# Reading a Helix-and-Loop Interface on an N-Acetyltransferase Domain

The target is an N-acetyltransferase domain-containing protein, from a family whose members typically move an acetyl group from acetyl-CoA onto another molecule. The site considered here poses a mixed chemical problem. Its helices present several positive charges, Arg6, Arg7, Arg14, Arg57 and Arg60, close to the nonpolar surfaces of Ala10 and Phe13. Beside them lie Tyr23, Val28 and Leu46, the flexible Gly25-Thr26 stretch, and the acidic residues Asp24 and Asp47. A binder must cover greasy patches, satisfy polar groups and avoid crowding positive charge against positive charge, all within a small area.

Both the structures and the outcomes below are a model's computed predictions: plausible, but not confirmed by experiment.

Target sequence: MLAIVRRYEAAGFRAWPAAAVHYDGTWVVRLTAGHPAKRLNSVNPLDPGDIQHIAERIGRASRRFDAYGRPLTFRISPLSGPDLSRHLDKEGWSIFDESLVMRLPLADAQLDPAMDQIPLKDISRFIGASLKVSGSDVALRPGLSEIIGAIQPEAGLFALEEGSEPLATLICVHDGDLAGLFEIATDRSVRNQGHGRNLILSALKWARLRGAREAWLQVEAGNAPALALYRSLGFEEVYRYHYRRPSGA

Starting binder sequence: GFTDEDLKRLLRMFRVLVMERGDEELKEEVGDAFRRTNREEFYRELVKILKKNGVEVYFDDEEEE

Predicted starting complex, target first:
Amino acid sequence: MLAIVRRYEAAGFRAWPAAAVHYDGTWVVRLTAGHPAKRLNSVNPLDPGDIQHIAERIGRASRRFDAYGRPLTFRISPLSGPDLSRHLDKEGWSIFDESLVMRLPLADAQLDPAMDQIPLKDISRFIGASLKVSGSDVALRPGLSEIIGAIQPEAGLFALEEGSEPLATLICVHDGDLAGLFEIATDRSVRNQGHGRNLILSALKWARLRGAREAWLQVEAGNAPALALYRSLGFEEVYRYHYRRPSGA
Amino acid sequence: GFTDEDLKRLLRMFRVLVMERGDEELKEEVGDAFRRTNREEFYRELVKILKKNGVEVYFDDEEEE
Repeated sequence: MLAIVRRYEAAGFRAWPAAAVHYDGTWVVRLTAGHPAKRLNSVNPLDPGDIQHIAERIGRASRRFDAYGRPLTFRISPLSGPDLSRHLDKEGWSIFDESLVMRLPLADAQLDPAMDQIPLKDISRFIGASLKVSGSDVALRPGLSEIIGAIQPEAGLFALEEGSEPLATLICVHDGDLAGLFEIATDRSVRNQGHGRNLILSALKWARLRGAREAWLQVEAGNAPALALYRSLGFEEVYRYHYRRPSGA
Repeated sequence: GFTDEDLKRLLRMFRVLVMERGDEELKEEVGDAFRRTNREEFYRELVKILKKNGVEVYFDDEEEE
């Protein structure tokens, strides 16, 4: 169980690289001034037995987060262990954004009918399409450019377009046996027309041809439409994680 | 002196470092060091490698409950 969690957590770190990484024992502290995402701005405890000096280490992390102007945030997975969680409970830390890590074995997945798509090579064009379909703030463009440019595993930047108009976008990161799906977005006006589903299938077909054996993704537990889509494709829950912040944060 | 538990803690820190970076060259370097050295020499090499890579390393003479 824990070995599987380590594999997916590590693949996620490589697929969406933080600007700064600090190692505090087995805690990986990730910070990114250019993008507010919690997975780029969190303390990630990765060994349940690493429980020495918790209060002092939280204080050190707090100072690092303050220097970045980011709220101190812990990403809590099965790797964090009960002792750390008990400490945070006693200190009154909040719990929020519970999420699932889900997987799909690719060997028997029905991908042959999916459209063959070549991922975009132009990062700027991909970001433009992604921000447009998601309706996200254009101010995120410089940070997204730096993050995507720093991805070391093979990354496929996928956009489904009608004419020159983007309908759906996603990033598929091929890392060893894994195909990770990230930044999945569909244009609000054309949602529920199968565009996201079709693009996921095309990206997974691309990744399987390159040797990927499993797809995986992360999704908030409250995102009922996305969960329904992923389950209809055969994705199944592997584990959950959530975020925690000090009270008043 | 160091304990078997101290070495296990270092190896877990090393695992985190290698997995976070995907650094197969570092993994091979440490594997070669393990084969070339005795247990005490390997411990010292591993501590040096972890610190060189910016890892905060913790040792504790007493177990916490």

The binder is a small helical protein. Its helix 1 supplies most of the contacts. Binder Arg12 forms a salt bridge with target Asp47, Met13 covers Gly25 and Thr26, Val16 sits against Thr26 and Leu46, and Leu17 meets Tyr23. A loop near the binder's C-terminus adds Val55, Glu56 and Tyr58, which gather around target Tyr23, Asp24 and Arg57. Each trial below changes the parent sequence, meaning the best design so far.

## Helix 3 and the C-terminal tail

Trial 1 makes the mutation Phe42Leu. Binder Phe42 lies on helix 3 and has no lasting contact with the target. The variant underperforms the parent sequence in silico, so Phe42 stays. Leu42 does not reach the target either, and binder Tyr58 even gains a contact with target His53. The interface therefore doesn't explain the loss; the smaller, non-aromatic side chain may support the binder's own fold less well.

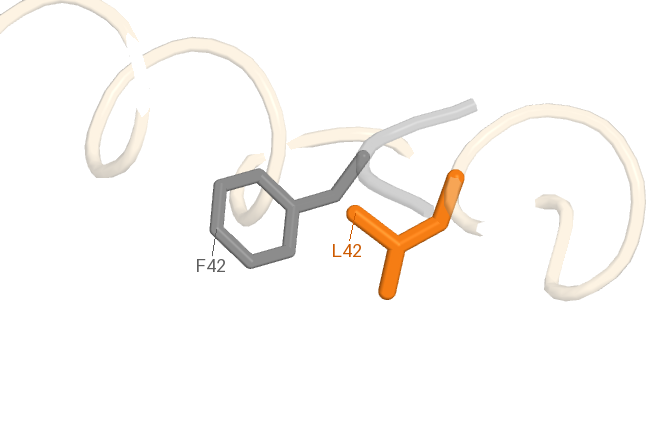
Close-up of Phe42Leu, with the old side chain in gray and the new one in orange; no target residue, which would be blue, is close enough to be drawn. Throughout, dashed lines are the polar contacts of just the one model drawn; only those that persist from model to model count as bonds in the text.

Trial 2 makes the mutation Glu64Asp, in the tail. Glu64 has no lasting contact with the target. The variant performs on a par with the parent sequence in silico, and the parent is kept. Asp64 also stays clear of the target. Because the mutation preserves the negative charge and only shortens the side chain, a negligible effect is unsurprising.

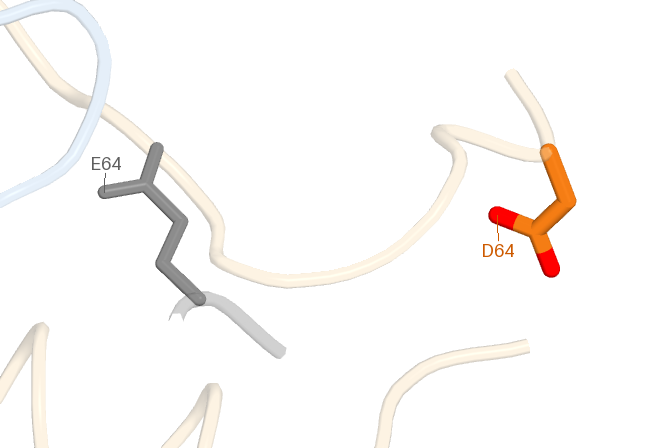
Close-up of Glu64Asp, with the old binder laid onto the new pose; no target residue is close enough to be drawn.

## The end of helix 1 and the Val55-Glu56 loop

Trial 3 combines Met19Trp + Val55Phe. Binder Met19 lies against target Arg6 and Ala10, while its backbone hydrogen-bonds to Arg14. Val55 rests on target Tyr23. The pair underperforms the parent sequence by a wide margin in silico and is dropped. The model cannot place the new complex reliably, so no new contacts can be read. Two much larger aromatic side chains may be too bulky for these positions, but the trial doesn't separate them.

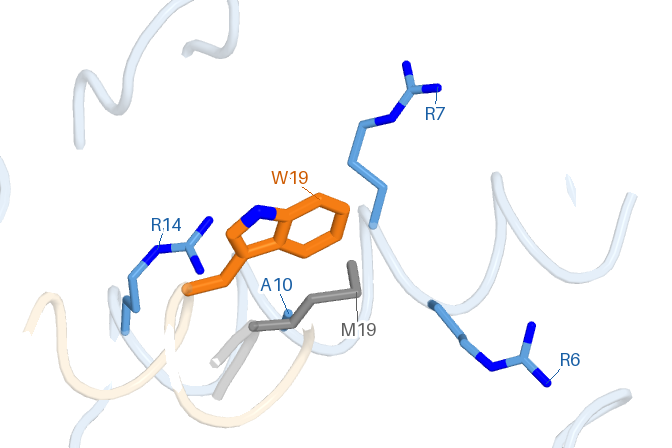
Close-up of Met19Trp, with target residues Arg6, Arg7, Ala10 and Arg14 drawn.

Trial 4 combines Arg9Thr + Met13His + Asn53Met + Glu56Leu. In the parent sequence, binder Arg9 only grazes target Gln52 and Asn53 only grazes Tyr23. Met13 covers Gly25 and Thr26. Glu56 shares backbone hydrogen bonds with Tyr23 and Gly25 and lies beside Asp24. This variant falls far short of the parent in silico, and none of its mutations is carried forward. Its placement is too uncertain to reveal new contacts, so the loss belongs to the group and cannot be assigned to any one member.

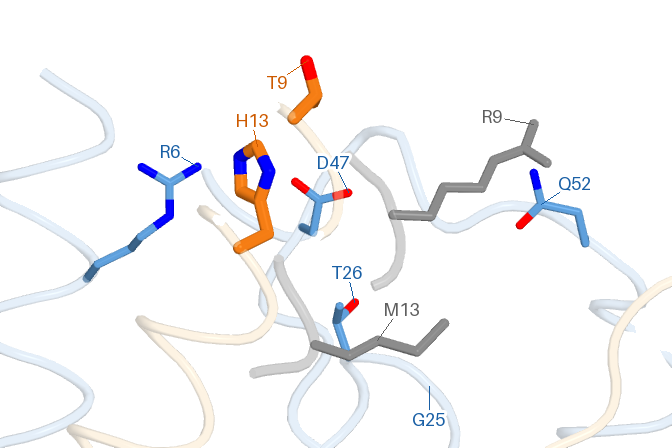
Close-up of Met13His and Arg9Thr, with the variant laid onto the earlier design's pose and target residues Arg6, Gly25, Thr26, Asp47 and Gln52 drawn.

## Helix 2 and the loop beside Gln52

Trial 5 combines Glu29Arg + Phe59Leu. Neither binder residue has a lasting contact with the target: Glu29 is on helix 2, and Phe59 is in the C-terminal loop. The pair outperforms the parent sequence in silico, and both mutations are carried forward. Arg29 remains away from the target, while Leu59 now brushes Gln52. Nearby, binder Tyr58 reaches His53 and Asp60 hydrogen-bonds to Gln52. The loop thus engages the target more fully, but these contacts don't settle which mutation helps, or why.

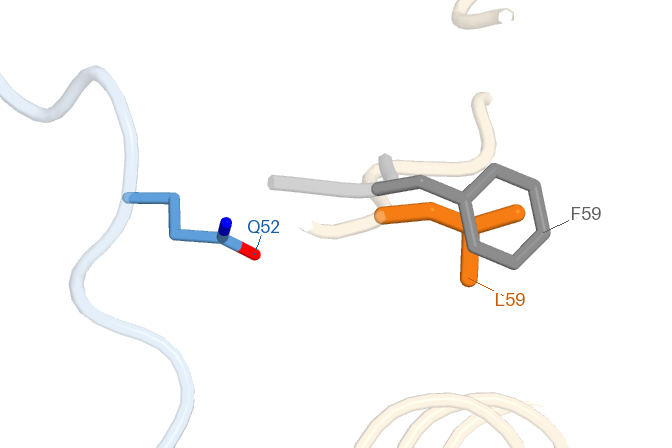
Close-up of Phe59Leu, with target residue Gln52 drawn.

## The charged and nonpolar faces of helix 1

Trial 6 combines Arg9Lys + Arg15Phe + Val16Ala + Arg21His. Binder Arg9 grazes target Gln52. Arg15 lies against Arg6 despite their like charges, Val16 covers Thr26 and Leu46, and Arg21 both hydrogen-bonds to Tyr23 and rests against it. The group underperforms the parent sequence severely in silico, so the parent is unchanged. Again there is no dependable placement to examine. Shrinking Val16 to alanine probably gives up nonpolar surface, although three other mutations share the result.

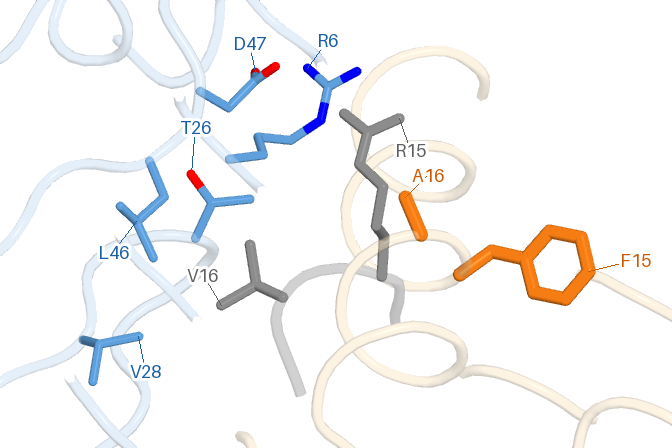
Close-up of Arg15Phe and Val16Ala, with the variant laid onto the earlier design's pose and target residues Arg6, Thr26, Val28, Leu46 and Asp47 drawn.

Trial 7 combines Met13Leu + Glu64Gln. Met13 covers target Gly25 and Thr26, whereas Glu64 has no lasting contact. The pair underperforms the parent sequence in silico and is set aside. Leu13 keeps the same two neighbors, and Gln64 remains apart from the target. The listed contacts therefore leave the decline unexplained.

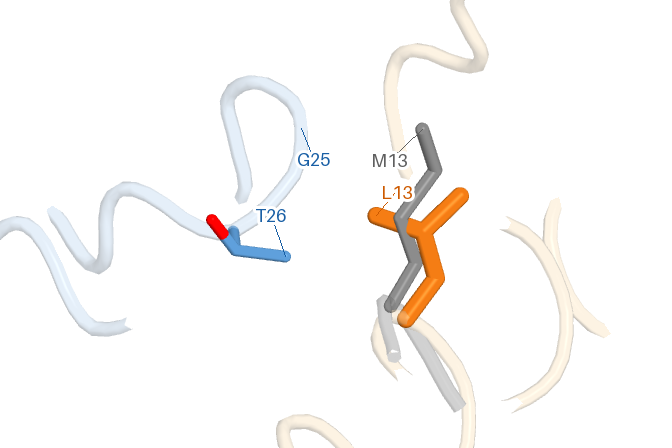
Close-up of Met13Leu, with target residues Gly25 and Thr26 drawn.

Trial 8 combines Arg12His + Val16Gln + Glu20Tyr + Gly22Asp. Binder Arg12 makes a salt bridge with target Asp47, and Val16 covers Thr26 and Leu46. Glu20 lies against Phe13, Tyr23 and Val28 and hydrogen-bonds to Tyr23; Gly22 just touches Arg14. In silico, the variant drops far below the parent sequence, which remains in place. His12 keeps only a hydrogen bond to Asp47. The Gln16 side chain hydrogen-bonds to the backbone of Thr26 and still meets Leu46. Tyr20 gains Val21 as a neighbor and bonds to Arg30 rather than Tyr23, while Asp22 changes little. Binder Arg15 and Met19 both lose their contact with Arg6. One likely contributor is the polar glutamine, which suits a nonpolar neighbor such as Leu46 less well than valine.

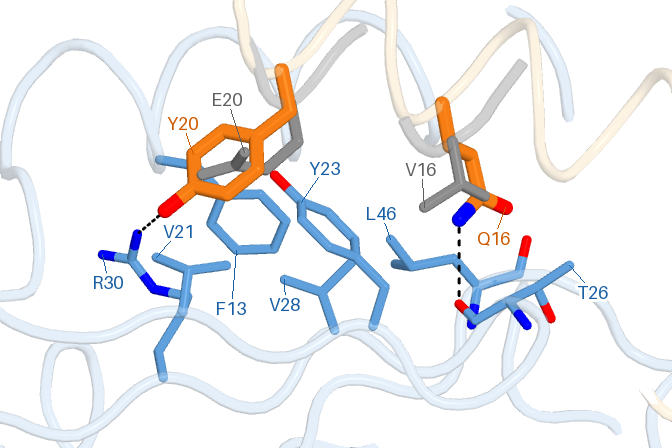
Close-up of Glu20Tyr and Val16Gln, with target residues Phe13, Val21, Tyr23, Thr26, Val28, Arg30 and Leu46 drawn.

Trial 9 combines Met13Phe + Arg15Phe + Val16Pro + Glu20Trp. The old residues play the roles already described: Met13 at target Gly25 and Thr26, Arg15 at Arg6, Val16 at Thr26 and Leu46, and Glu20 across Phe13, Tyr23 and Val28. The variant trails the parent sequence by a large margin in silico, and nothing is carried forward. The model offers no trustworthy new contacts. Proline generally fits poorly inside a helix, so Val16Pro may be part of the trouble, alongside three bulky aromatic replacements.

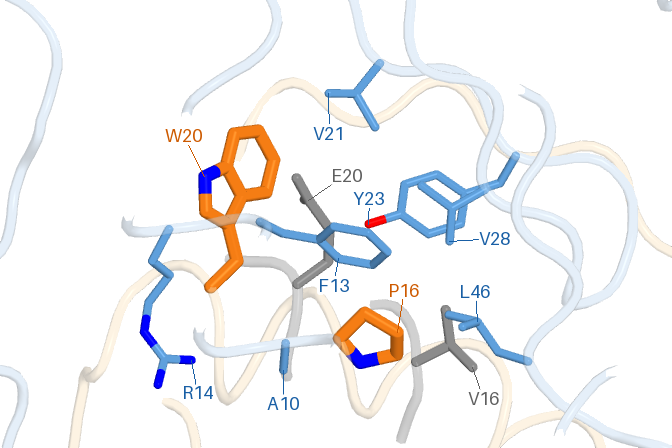
Close-up of Glu20Trp and Val16Pro, with target residues Ala10, Phe13, Arg14, Val21, Tyr23, Val28 and Leu46 drawn.

## Positions 19 to 21, facing Phe13 and Tyr23

Trial 10 makes the single mutation Met19Ser. Met19 lies against target Arg6 and Ala10, and its backbone hydrogen-bonds to Arg14. The variant matches the parent sequence in silico, and the parent is retained. Ser19 loses the side-chain contacts but keeps the backbone hydrogen bond; binder Glu20 also lets go of Val28. The predicted contribution of methionine's larger side chain therefore appears small in this setting.

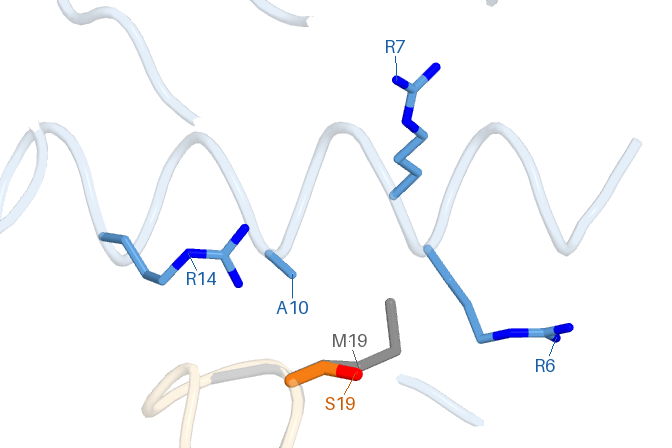
Close-up of Met19Ser, with target residues Arg6, Arg7, Ala10 and Arg14 drawn.

Trial 11 combines Arg15Glu + Arg21Tyr. Binder Arg15 sits beside target Arg6, and Arg21 hydrogen-bonds to and rests against Tyr23. This pair performs far worse than the parent sequence in silico and is not kept. Glu15 makes no lasting contact. The Tyr21 side chain hydrogen-bonds to the backbone of Arg6 and covers Ala10, Phe13 and Leu46. Meanwhile, binder Glu20 loses Phe13, Val28 and its hydrogen bond to Tyr23. The bulky tyrosine probably takes over space that Glu20 had used, though the effect of Arg15Glu is not isolated.

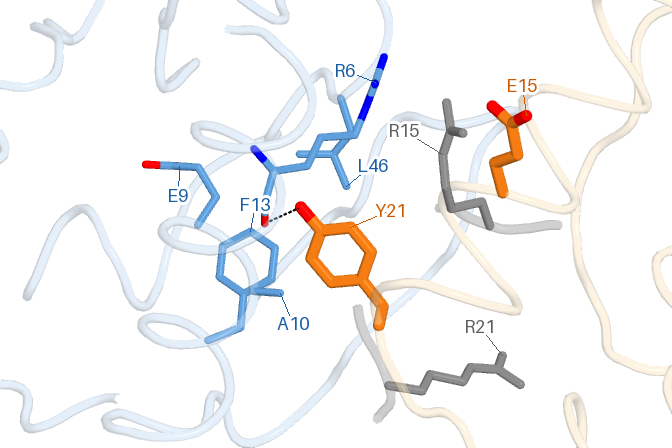
Close-up of Arg21Tyr and Arg15Glu, with the old binder laid onto the new pose and target residues Arg6, Glu9, Ala10, Phe13 and Leu46 drawn.

Trial 12 makes the single mutation Glu20Thr. Glu20 lies against target Phe13, Tyr23 and Val28 and hydrogen-bonds to Tyr23. The variant outperforms the parent sequence in silico, and Thr20 is carried forward. It rests on Ala10 and Phe13 while preserving the hydrogen bond to Tyr23. Elsewhere, binder Arg9 bonds to Gln52, Val16 reaches Tyr23 and Met19 meets Arg7, although Arg21 gives up its hydrogen bond to Tyr23. A small, uncharged side chain that can still hydrogen-bond likely suits this largely nonpolar spot better than glutamate.

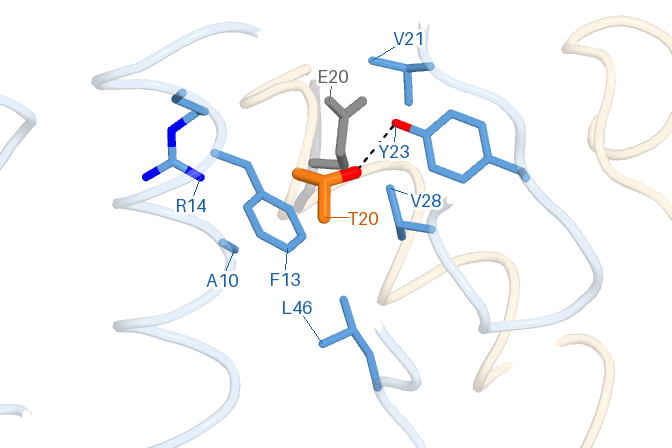
Close-up of Glu20Thr, with target residues Ala10, Phe13, Arg14, Val21, Tyr23, Val28 and Leu46 drawn.

Trial 13 combines Arg9Glu + Thr20Met. In the current parent sequence, Arg9 hydrogen-bonds to target Gln52, and Thr20 has the contacts just described. The pair underperforms heavily in silico, leaving the parent unchanged. Glu9 only skims Gln52. Met20 covers Phe13, Tyr23 and Val28 but lacks threonine's hydrogen bond to Tyr23. Binder Met19 also loses Arg7, and Asp60 loses Gln52. Replacing threonine's polar group with a purely greasy surface is a plausible cost, but Arg9Glu may contribute as well.

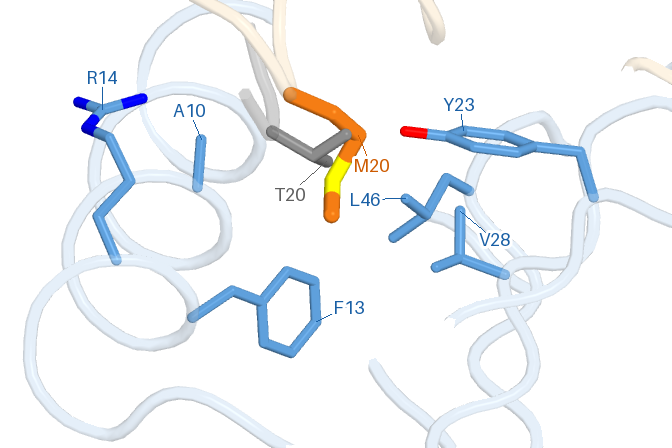
Close-up of Thr20Met, with target residues Ala10, Phe13, Arg14, Tyr23, Val28 and Leu46 drawn.

## Val55 against Tyr23

Trial 14 makes the single mutation Val55Ala. Binder Val55 rests on target Tyr23. The variant underperforms the parent sequence in silico, so valine stays. Ala55 hardly reaches Tyr23. The likely reason is size: alanine offers less nonpolar surface to the aromatic ring.

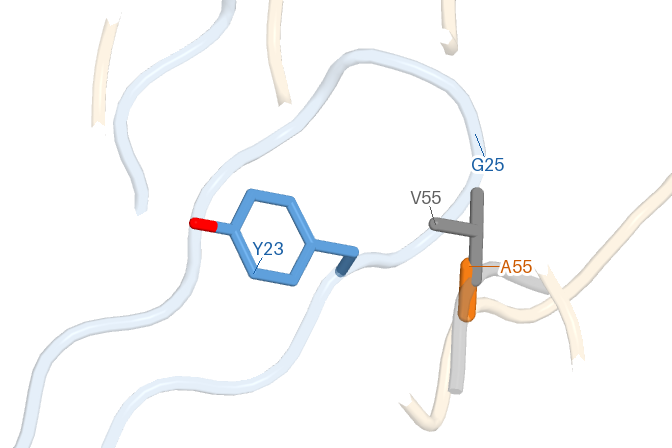
Close-up of Val55Ala, with target residues Tyr23 and Gly25 drawn.

## Helix 1 between Arg6 and Thr26

Trial 15 combines Met13His + Arg15Glu + Ala33Leu + Glu65Asp. Met13 covers target Gly25 and Thr26. Arg15 lies beside the like-charged Arg6 but also forms a salt bridge with Asp47. Ala33, on helix 2, and Glu65, in the tail, have no lasting target contact. The group outperforms the parent sequence in silico, and all four mutations are carried forward. His13 keeps both neighbors, while Glu15 only grazes Arg6. Binder Arg12 gives up its salt bridge with Asp47 and settles against Arg6. Arg9 loses its bond to Gln52, but the backbone of Leu59 gains one there. Replacing a positive charge near Arg6 with a negative one may ease repulsion, yet the gain belongs to the set.

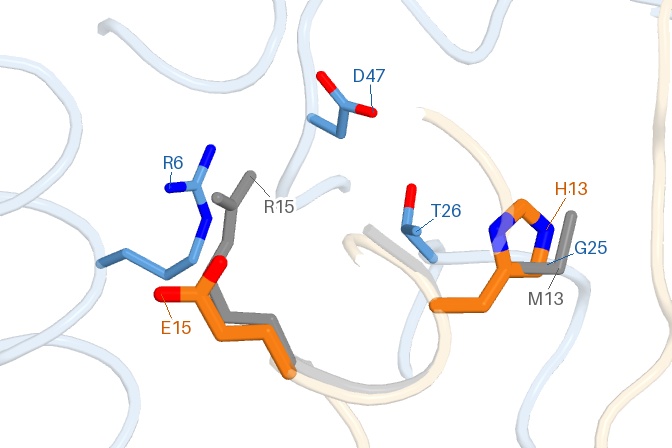
Close-up of Met13His and Arg15Glu, with target residues Arg6, Gly25, Thr26 and Asp47 drawn.

## The C-terminal loop at Gln52

Trial 16 combines Asp60Pro + Asp65Glu. Binder Asp60 hydrogen-bonds to target Gln52; Asp65 has no lasting contact. The pair performs about as well as the parent sequence in silico, and the parent is kept. Pro60 makes no lasting contact, Glu65 stays apart, and Leu59 loses its backbone hydrogen bond to Gln52. These polar links therefore seem to add little to the predicted outcome, unless the two mutations offset each other.

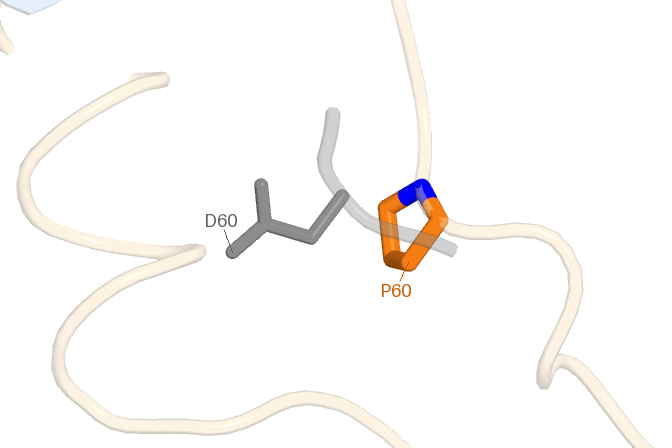
Close-up of Asp60Pro, with the old binder laid onto the new pose; no target residue is close enough to be drawn.

## Helix 1 and its junction with helix 2

Trial 17 combines Glu15Ala + Met19Leu + Thr20Asn + Gly22Ala. Binder Glu15 grazes target Arg6, and Met19 lies against Arg6, Arg7 and Ala10. Thr20 covers Ala10 and Phe13 and bonds to Tyr23, while Gly22 just touches Arg14. The group underperforms the parent sequence in silico and is not carried forward. Ala15 loses contact, Leu19 no longer reaches Arg7, and Asn20 meets Phe13 and Tyr23 without the hydrogen bond. Ala22 rests more firmly on Arg14. Arg12 regains its salt bridge with Asp47 but leaves Arg6, Val16 leaves Tyr23, and Leu59 loses its bond to Gln52. The missing hydrogen bond at position 20 may contribute to the decline.

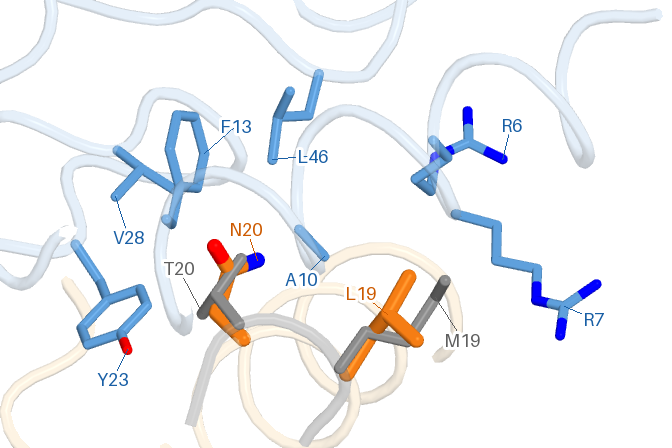
Close-up of Thr20Asn and Met19Leu, with target residues Arg6, Arg7, Ala10, Phe13, Tyr23, Val28 and Leu46 drawn.

Trial 18 combines Glu15Gln + Leu17Ile + Gly22Tyr + Glu62Ser. Binder Glu15 grazes target Arg6, Leu17 rests on Tyr23, Gly22 just touches Arg14, and Glu62 has no lasting contact. The variant underperforms the parent sequence in silico, so the parent stands. Gln15 and Ile17 keep their neighbors, Ser62 remains apart, and Tyr22 spreads over Arg14 and Gln152. Binder Arg12 gains Thr26, but Met19 loses Arg7 and Leu59 loses Gln52. Glutamine's lack of negative charge near Arg6 may matter, but the group hides its share.

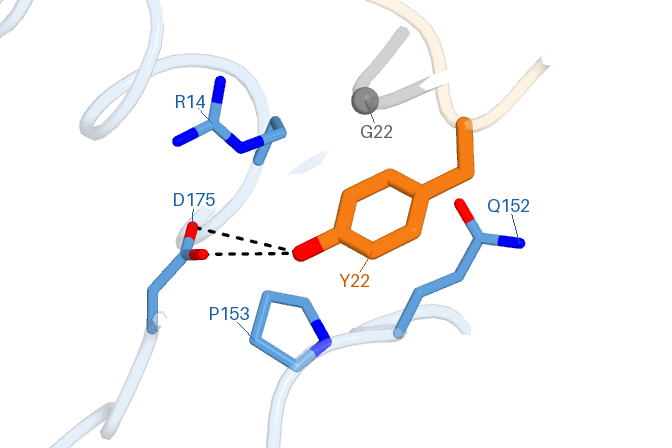
Close-up of Gly22Tyr, with target residues Arg14, Gln152, Pro153 and Asp175 drawn.

The overall best is the sequence from Trial 15, which outperforms the starting design by a wide margin in silico. It carries Glu29Arg + Phe59Leu + Glu20Thr + Met13His + Arg15Glu + Ala33Leu + Glu65Asp.

Final binder sequence: GFTDEDLKRLLRHFEVLVMTRGDEELKERVGDLFRRTNREEFYRELVKILKKNGVEVYLDDEEED

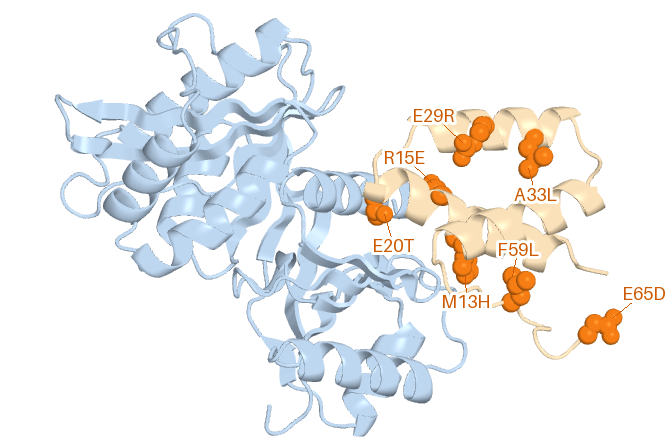
The whole final complex, with the target in pale blue, the binder in pale orange, and the side chains that differ from the start shown as orange spheres.

## What this target wants from a binder

The predictions favor a helix that brings modest nonpolar side chains to target Tyr23, Thr26 and Leu46, with polar groups placed selectively among them. The clearest lesson is at binder position 20, where threonine alone improves on glutamate. It covers Ala10 and Phe13 and keeps a hydrogen bond to Tyr23. Tyrosine, tryptophan, methionine and asparagine all appear there in losing groups, so their individual effects remain uncertain.

Position 55 favors valine over alanine, consistent with a need for nonpolar surface against Tyr23. Phenylalanine fares badly there only alongside Met19Trp. Valine at 16 and leucine at 17 are sensible choices to keep, since every group that replaces either one loses; proline within this helix is best avoided.

Near Arg6, the best design has glutamate at position 15, but that choice is not proven alone: it also appears in a losing pair with Arg21Tyr. Histidine at 13 likewise belongs to both a winning and a losing group. Arginine at 12 can pair with Asp47 or lie beside Arg6, so the salt bridge is not essential to the best prediction.

Position 19 is more forgiving, since serine matches methionine in the one isolated test, with the backbone bond to Arg14 intact. In the loop, Glu56 supplies backbone hydrogen bonds to Tyr23 and Gly25, and Tyr58 engages Asp24, Arg57 and Arg60; Tyr58 is never varied, so its importance is untested. The bonds to Gln52 look dispensable.

Finally, more contact is not automatically better: large side chains at positions 20, 21 and 22 gain neighbors in losing designs. Nor is a residue free to change merely because it is far from the target, as Phe42 shows.